Nanobody variants against a GCN5-related N-acetyltransferase

The target, a GCN5-related N-acetyltransferase from Bacillota: MKSIDVIERKPSLEEYIQLRKSIGWKVMQYDAIQTGLDNSIYCVCVEDQGNIVGCGRIIGDGGTVFYIQDIMVKPSYQEQKIGTLIMEKIMDYIDSNCKEGTIIGLIAISELDKFYKKFGFIYNENNRFYRYR

The starting binder, a nanobody (VHH): EVQLLESGGGEVQPGGSLRLSCAASGFTVSSYNMSWYRQAPGKQREWVSTIFTDGSTNYAESVKGRFTISRDNAKNTLYLQMSSLRAEDTAVYYCARVRPSPGGPYLGGNLVWGQGTLVTVKP

Folding the sequences together gives this model.
């Protein structure tokens, strides 16, 4: 029987690479990927009949700053609200595990403003600050 | 207005070659990651190849060594050179503009699709 399952687990290295390639993203060096997955605070995977079709993860220091990373859904599964399922799990984790005043961030393209705003994120193009070392 | 227009599909014998083209308008091809996808009848659309802004490329294992992605910046056009074609390569081929996000794509927002061009490898 076909079903979509949302599972709170890390993707494997192979699953992560498969998802990155499927959406046209670069694949980092394998040891860097493994380190990143190992240091993720929370991961969720979405499966169709045991095959990964999407994921999302939270990275950060576990206390003061959390960053949402790698919200990935295979293109053939887009328009089926899988990104919403992933974000709902991520926000449930944040609501249960983050203290008042914790910084929760992500970076997304402007076309996704409405999607992330429904989860309470604020977009402000005038507050971009960064520098290189 | 962003548009992608694929061409170059057709019928070919096994072992043959075709070159697909994707004419882009409304943006500069070299400023984005650009990909080819394909969808065989009754199957899900699958990733084939990507050329990145820095010129590096990636391929699905099933096409590695047989397909070459490239671009011509003066013509603002993406190409897929296909050789050693097999029956399983029969599909509608789509080019796509990829705008990666550090936080990840939500459905439909990171990819802009062309209309597709049909490649048929005769049995």
């Amino acid at each position: 029987m076909k079903s979509i399952d949302v599972i709170e687990r890390k993707p494997s290295l192979e699953e992560y690479i498969q998802l990155r390639k499927s959406i046209g993203w670069k694949v980092m060096q394998y040891d860097a990927i493994q380190t990143g997955l190992d240091n993720s605070i929370y991961c969720v995977c979405v499966e169709d009949q045991g095959n990964i079709v999407g994921c999302g993860r939270i990275i950060g220091d576990g206390g003061t700053v959390f960053y949402i990373q790698d919200i990935m859904v295979k293109p053939s599964y887009q328009e089926q609200k899988i990104g919403t399922l992933i974000m709902e799990k991520i926000m449930d984790y944040i609501d249960s595990n983050c203290k008042e005043g914790t910084i929760i961030g992500l970076i997304a393209i402007s076309e996704l403003d409405k999607f992330y705003k429904k989860f309470g994120f604020i977009y402000n193009e005038n507050n971009r600050f960064y520098r290189y070392r | 207005e962003v548009q992608l227009l694929e061409s170059g599909g057709g019928e070919v014998q096994p072992g043959g070659s075709l070159r697909l083209s994707c004419a882009a308008s409304g943006f500069t091809v070299s400023s984005y990651n650009m990909s080819w996808y394909r969808q065989a009848p009754g199957k899900q659309r699958e990733w084939v190849s990507t050329i990145f802004t820095d010129g590096s490329t990636n391929y699905a294992e099933s096409v590695k060594g047989r397909f070459t992605i490239s671009r011509d910046n003066a013509k603002n056009t993406l190409y897929l050179q296909m050789s050693s074609l097999r029956a399983e390569d029969t599909a509608v081929y789509y080019c796509a503009r990829v705008r990666p996000s550090p936080g990840g794509p939500y459905l439909g927002g990171n990819l802009v699709w062309g209309q597709g061009t049909l490649v048929t490898v005769k049995p």

The site spanned helices, strands and loops of the target. Binder CDR1, CDR2 and nearby framework residues met target K21 to K26, other framework residues covered target P75 to Y77, and CDR3 reached a largely hydrophobic surface including target W25, I107, I109, L112 and F115. Numbering runs sequentially along each chain and follows no antibody scheme. All structures and effects on binding described here were predicted by a model, not measured.

Each mutant was compared with the working design, the best so far, which at first was the starting binder. N110V replaced a CDR3 asparagine that rested against target I109. The mutant came out far behind in the prediction and was dropped. It could not be placed on the target with confidence, so no contacts explained the loss, though a branched valine may have suited the loop's backbone poorly.

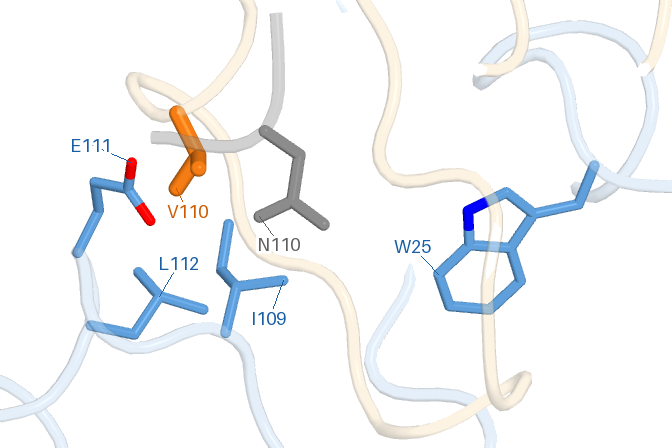
Binder edit N110V with target W25, I109, E111 and L112, showing the old side chain in gray, the new one in orange and target residues in blue. The close-ups each come from a single predicted structure, whose polar contacts are dashed; the text goes by what most predictions agree on, which may be fewer bonds.

P105S changed a CDR3 proline that lay against target I23 and W25. This one came out ahead in the prediction and became the working design. The serine contacted target A108 and hydrogen bonded to target Y116. Beside it, the backbones of binder G104 and Y106 paired with those of target D70 and V73, and binder L107 reached target I71. Proline restricts the backbone, so its removal probably let the loop settle differently.

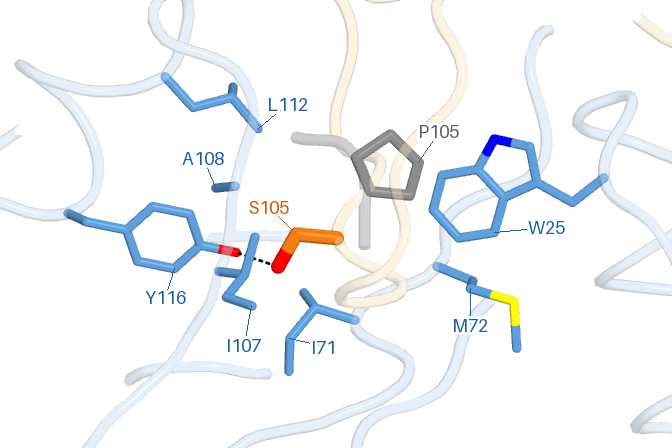
Binder edit P105S with target W25, I71, A108 and Y116.

In CDR2, F52H altered a phenylalanine that touched target W25 and K26. The prediction put the mutant about level, and the phenylalanine stayed. Histidine kept the contact with target K26 alone, and binder Y106 lost its backbone bond to target V73. The contact between this position and target W25 seemed dispensable.

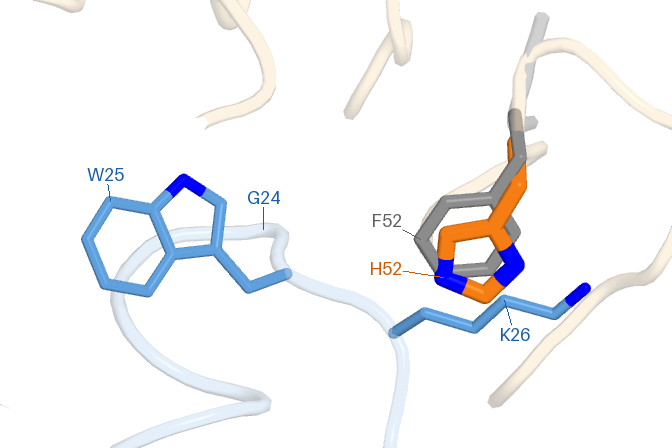
Binder edit F52H with target G24, W25 and K26.

G104Y put a large side chain on a CDR3 glycine whose backbone hydrogen bonded to those of target D70 and I71. The predicted result was a near tie, and the edit was not kept. Tyrosine leaned on target I107 and I109 instead, so hydrophobic contact may have offset the lost backbone pairing.

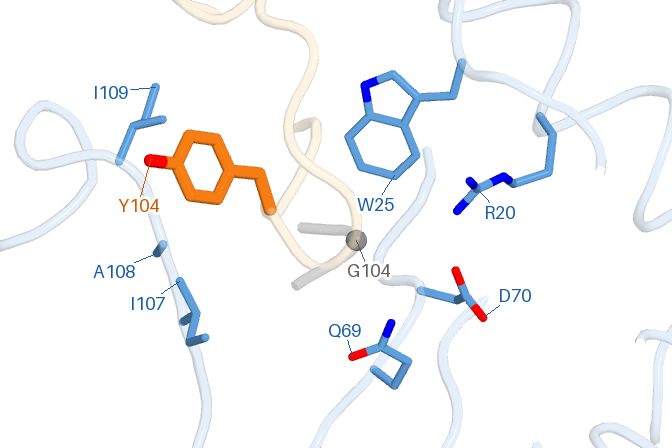
Binder edit G104Y with target D70, I107 and I109.

L107V shortened a CDR3 leucine lodged among target I71, L112, F115 and Y116. It came out neither ahead nor behind in the prediction, so leucine remained. Valine still touched target L112 and F115 and now met target V73 and G83, while binder S105 lost its packing against target Y116. This greasy patch apparently accepted either aliphatic side chain.

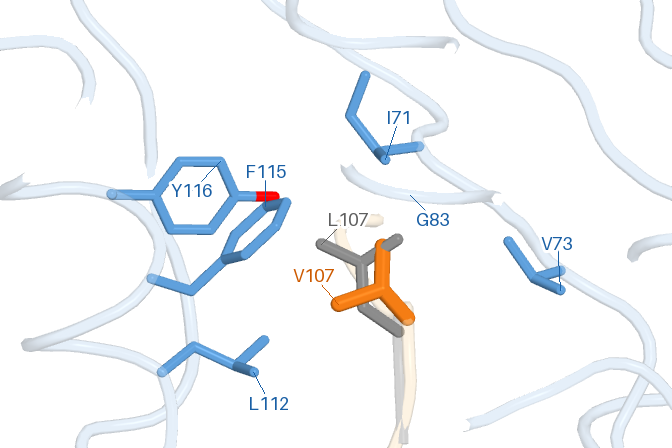
Binder edit L107V with target I71, V73, G83, L112, F115 and Y116.

P100E exchanged a CDR3 proline that only grazed target I109. The prediction placed it ahead, and it joined P105S in the working design. Glutamate formed a salt bridge with target R20, lay against target W25 and hydrogen bonded to the backbone of target K26. The backbones of binder R99 and P102 gained bonds to target W25 and Q69, respectively, while binder G104 lost its bond to target D70. A long acidic side chain plausibly suited a spot where a tryptophan sat near basic residues.

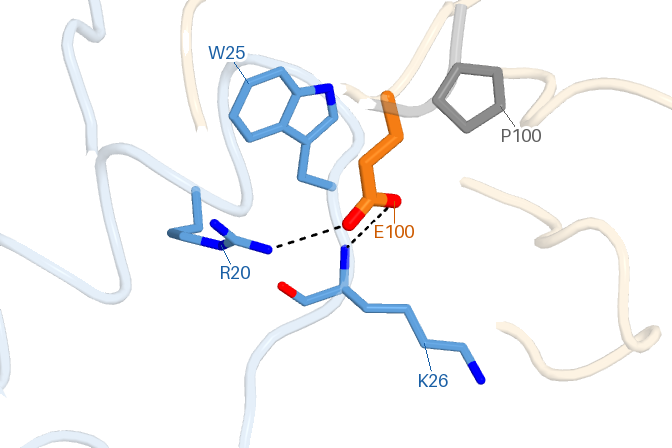
Binder edit P100E with target R20, W25 and K26.

Next door, R99N replaced an arginine that contacted target I109 and made a salt bridge with target E111. The mutant finished roughly even in the prediction and was set aside. Asparagine retained only the backbone hydrogen bond to target W25 that arginine had also made. Binder G104 regained its bond to target D70, while binder Y106 and L107 let go of target V73 and I71. The salt bridge therefore seemed to add little on balance.

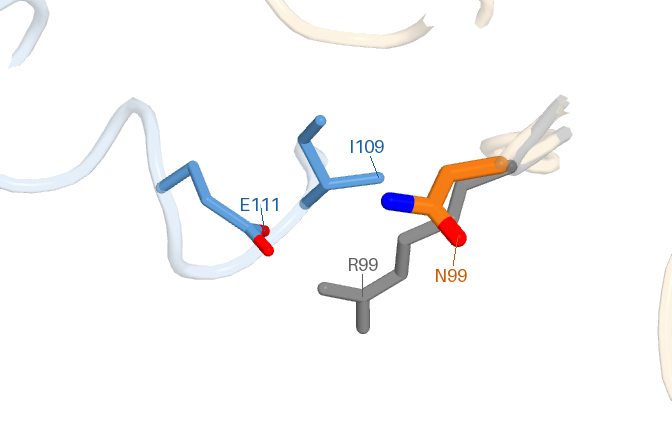
Binder edit R99N with target I109 and E111.

F52A removed the CDR2 ring that rested on target W25 and K26. The prediction hardly moved, and the working design was unchanged. Alanine still touched target K26, although binder S101 lost contact with target W25, and binder G104 and S105 lost hydrogen bonds to target I71 and Y116. Taken with F52H, this suggested that the position did not need a ring.

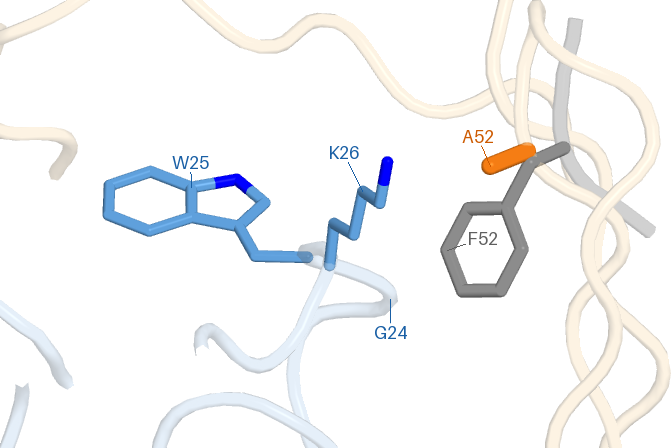
Binder edit F52A with target G24, W25 and K26.

In CDR1, N33A trimmed an asparagine that hydrogen bonded to the backbone of target G24. This mutant fell behind in the prediction and was discarded. Alanine scarcely reached target G24, and the losses spread into CDR3: binder R99 lost its bond to target W25, and binder E100 its links to target R20 and K26. The amide probably helped to hold this target loop in register with the binder, which a methyl group could not do.

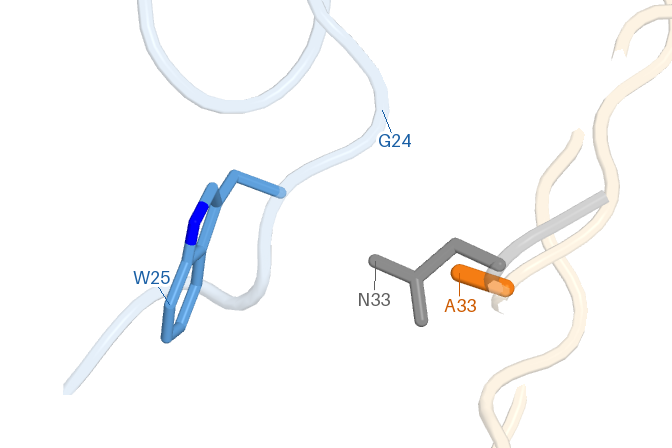
Binder edit N33A with target G24 and W25.

E100S swapped out the CDR3 glutamate that engaged target R20, W25 and K26. It came out behind in the prediction, so glutamate stayed. Serine merely brushed target W25 and I109, and binder P102 and Y106 lost hydrogen bonds to target Q69 and Q78. Because proline and serine both trailed glutamate, the benefit here likely came from its reach or charge, beyond the simple removal of proline.

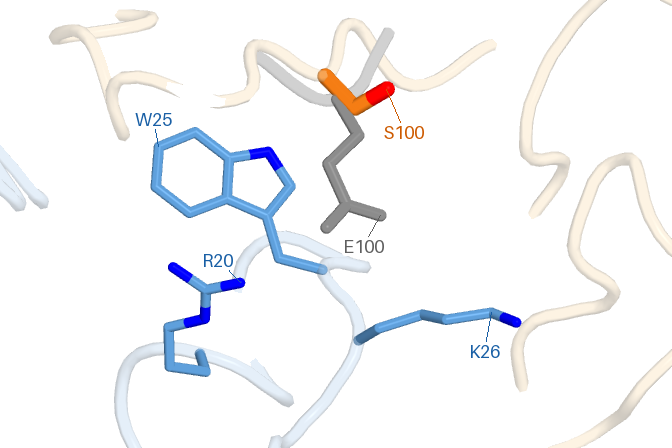
Binder edit E100S with target R20, W25 and K26.

N58D changed a CDR2 asparagine that had only marginal contact with target K21. The mutant came out ahead in the prediction, and the working design became P100E/P105S/N58D. Aspartate formed a salt bridge with that lysine. Binder E100, G104 and S105 lost hydrogen bonds to target K26, I71 and Y116, respectively. Since aspartate is almost the same size as asparagine, the added negative charge was the likely source of the gain.

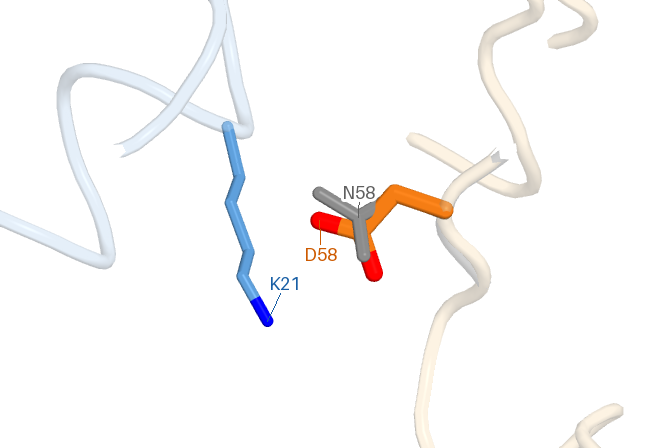
Binder edit N58D with target K21.

R99W put tryptophan in place of the CDR3 arginine that touched target I109 and paired with target E111. The two designs ran about level in the prediction, and arginine was retained. Tryptophan lay on target I109 and made a backbone hydrogen bond to target W25. Binder E100 recovered its bond to target K26, and binder N110 met target I109. These contacts may have made up for the salt bridge, or that bridge may have mattered little, as R99N had suggested.

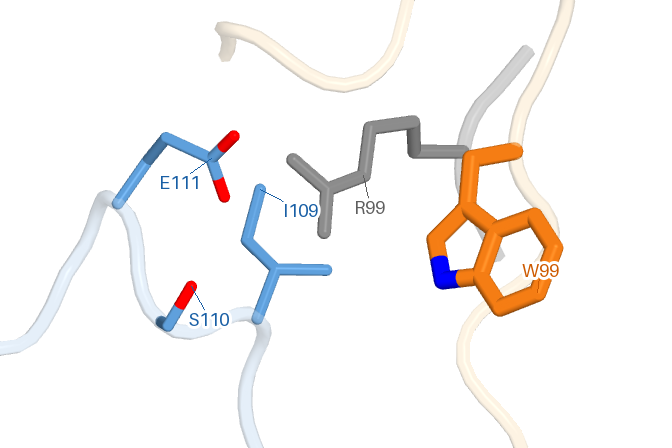
Binder edit R99W with target I109, S110 and E111.

Y106E altered a CDR3 tyrosine whose contact was a hydrogen bond between its backbone and that of target I71. The prediction showed no clear difference, and the edit was left out. Glutamate kept that bond, touched target W25 and I109, and hydrogen bonded to the backbone of the latter, while binder E100 again bonded to target K26. The position was probably tolerant because either residue could supply the backbone contact.

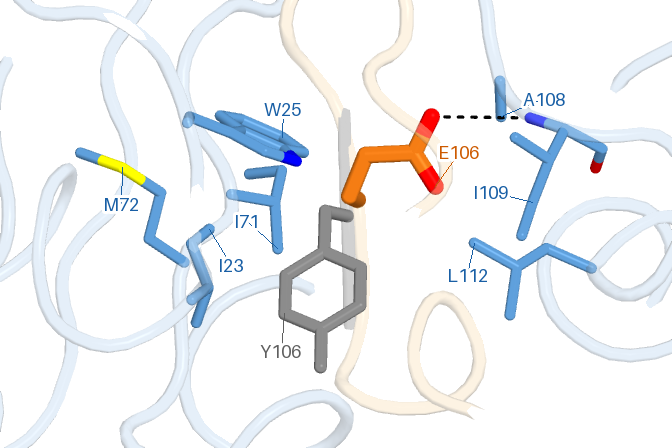
Binder edit Y106E with target W25, I71 and I109.

S105A took the hydroxyl off a CDR3 serine that by now only skimmed target W25 and I71. It came out about even in the prediction, and serine stayed. Alanine made similarly faint contact with target W25, I71 and L112. This supported the inference that the earlier gain at this position owed more to losing proline than to serine's hydrogen bonding.

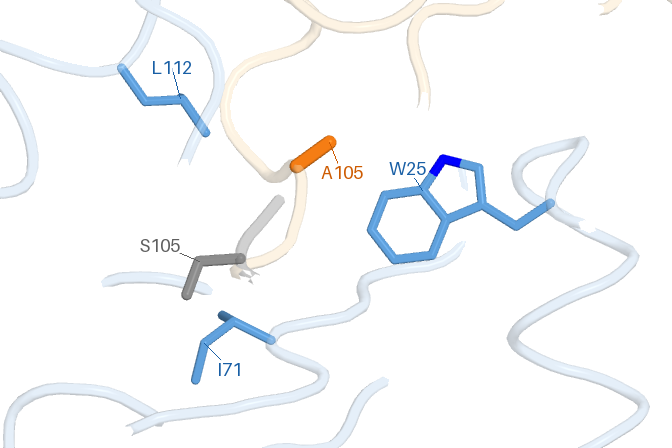
Binder edit S105A with target W25, I71 and L112, with the old binder laid onto the new pose.

R99F placed phenylalanine where the binder's arginine contacted target I109 and E111. The prediction left it essentially tied with the working design, which stood. Phenylalanine rested on target I109, and its backbone bonded to target W25. Binder E100 and G104 regained bonds to target K26 and I71, and binder S105 touched target A108. The extra contacts brought no advantage, consistent with a position that was fairly indifferent to its side chain.

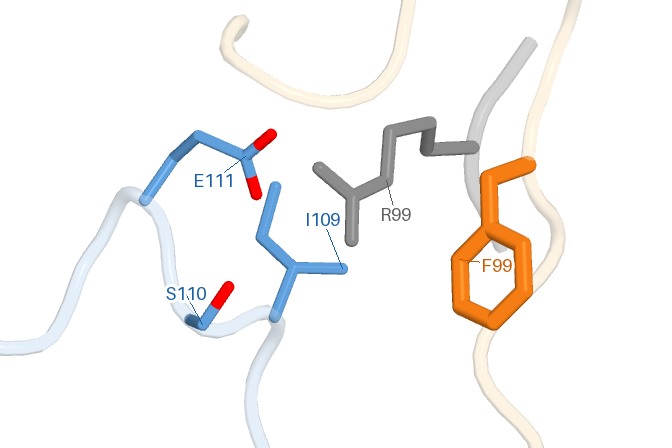
Binder edit R99F with target I109, S110 and E111.

The best design overall carried N58D/P100E/P105S: EVQLLESGGGEVQPGGSLRLSCAASGFTVSSYNMSWYRQAPGKQREWVSTIFTDGSTDYAESVKGRFTISRDNAKNTLYLQMSSLRAEDTAVYYCARVRESPGGSYLGGNLVWGQGTLVTVKP

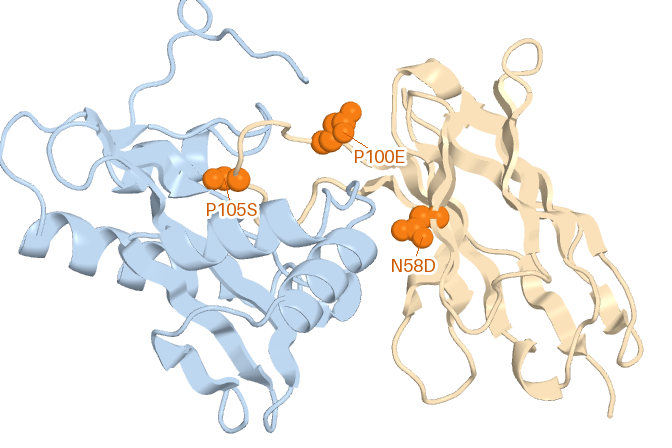
The whole final complex, with the target in pale blue, the binder in pale orange and the side chains that differ from the start as orange spheres.

This design came out far ahead of the start in the prediction, and its modelled interface was moderately confident. Binder framework residues Y37, Q44, W47 and W113 covered target K21, S22 and P75 to Y77, binder D54 paired with target K26, and binder P102 lay against target Y130 and Y132. None of these was edited, so their importance remained untested.

Among the binder positions that were tested, the predictions favored polar and acidic side chains facing target R20 to K26: asparagine at 33 for the backbone of target G24, aspartate at 58 for target K21, and glutamate at 100. That glutamate's main contact in the final model was with target W25, so its length may have mattered as much as its charge. Further along CDR3, they favored serine or alanine at 105 and accepted leucine or valine at 107 against target L112 and F115. Binder positions 52, 99, 104 and 106 tolerated quite different side chains without gain. The choices to avoid in the binder, as predicted, were alanine at 33, proline or serine at 100, proline at 105 and, above all, valine in place of asparagine at 110.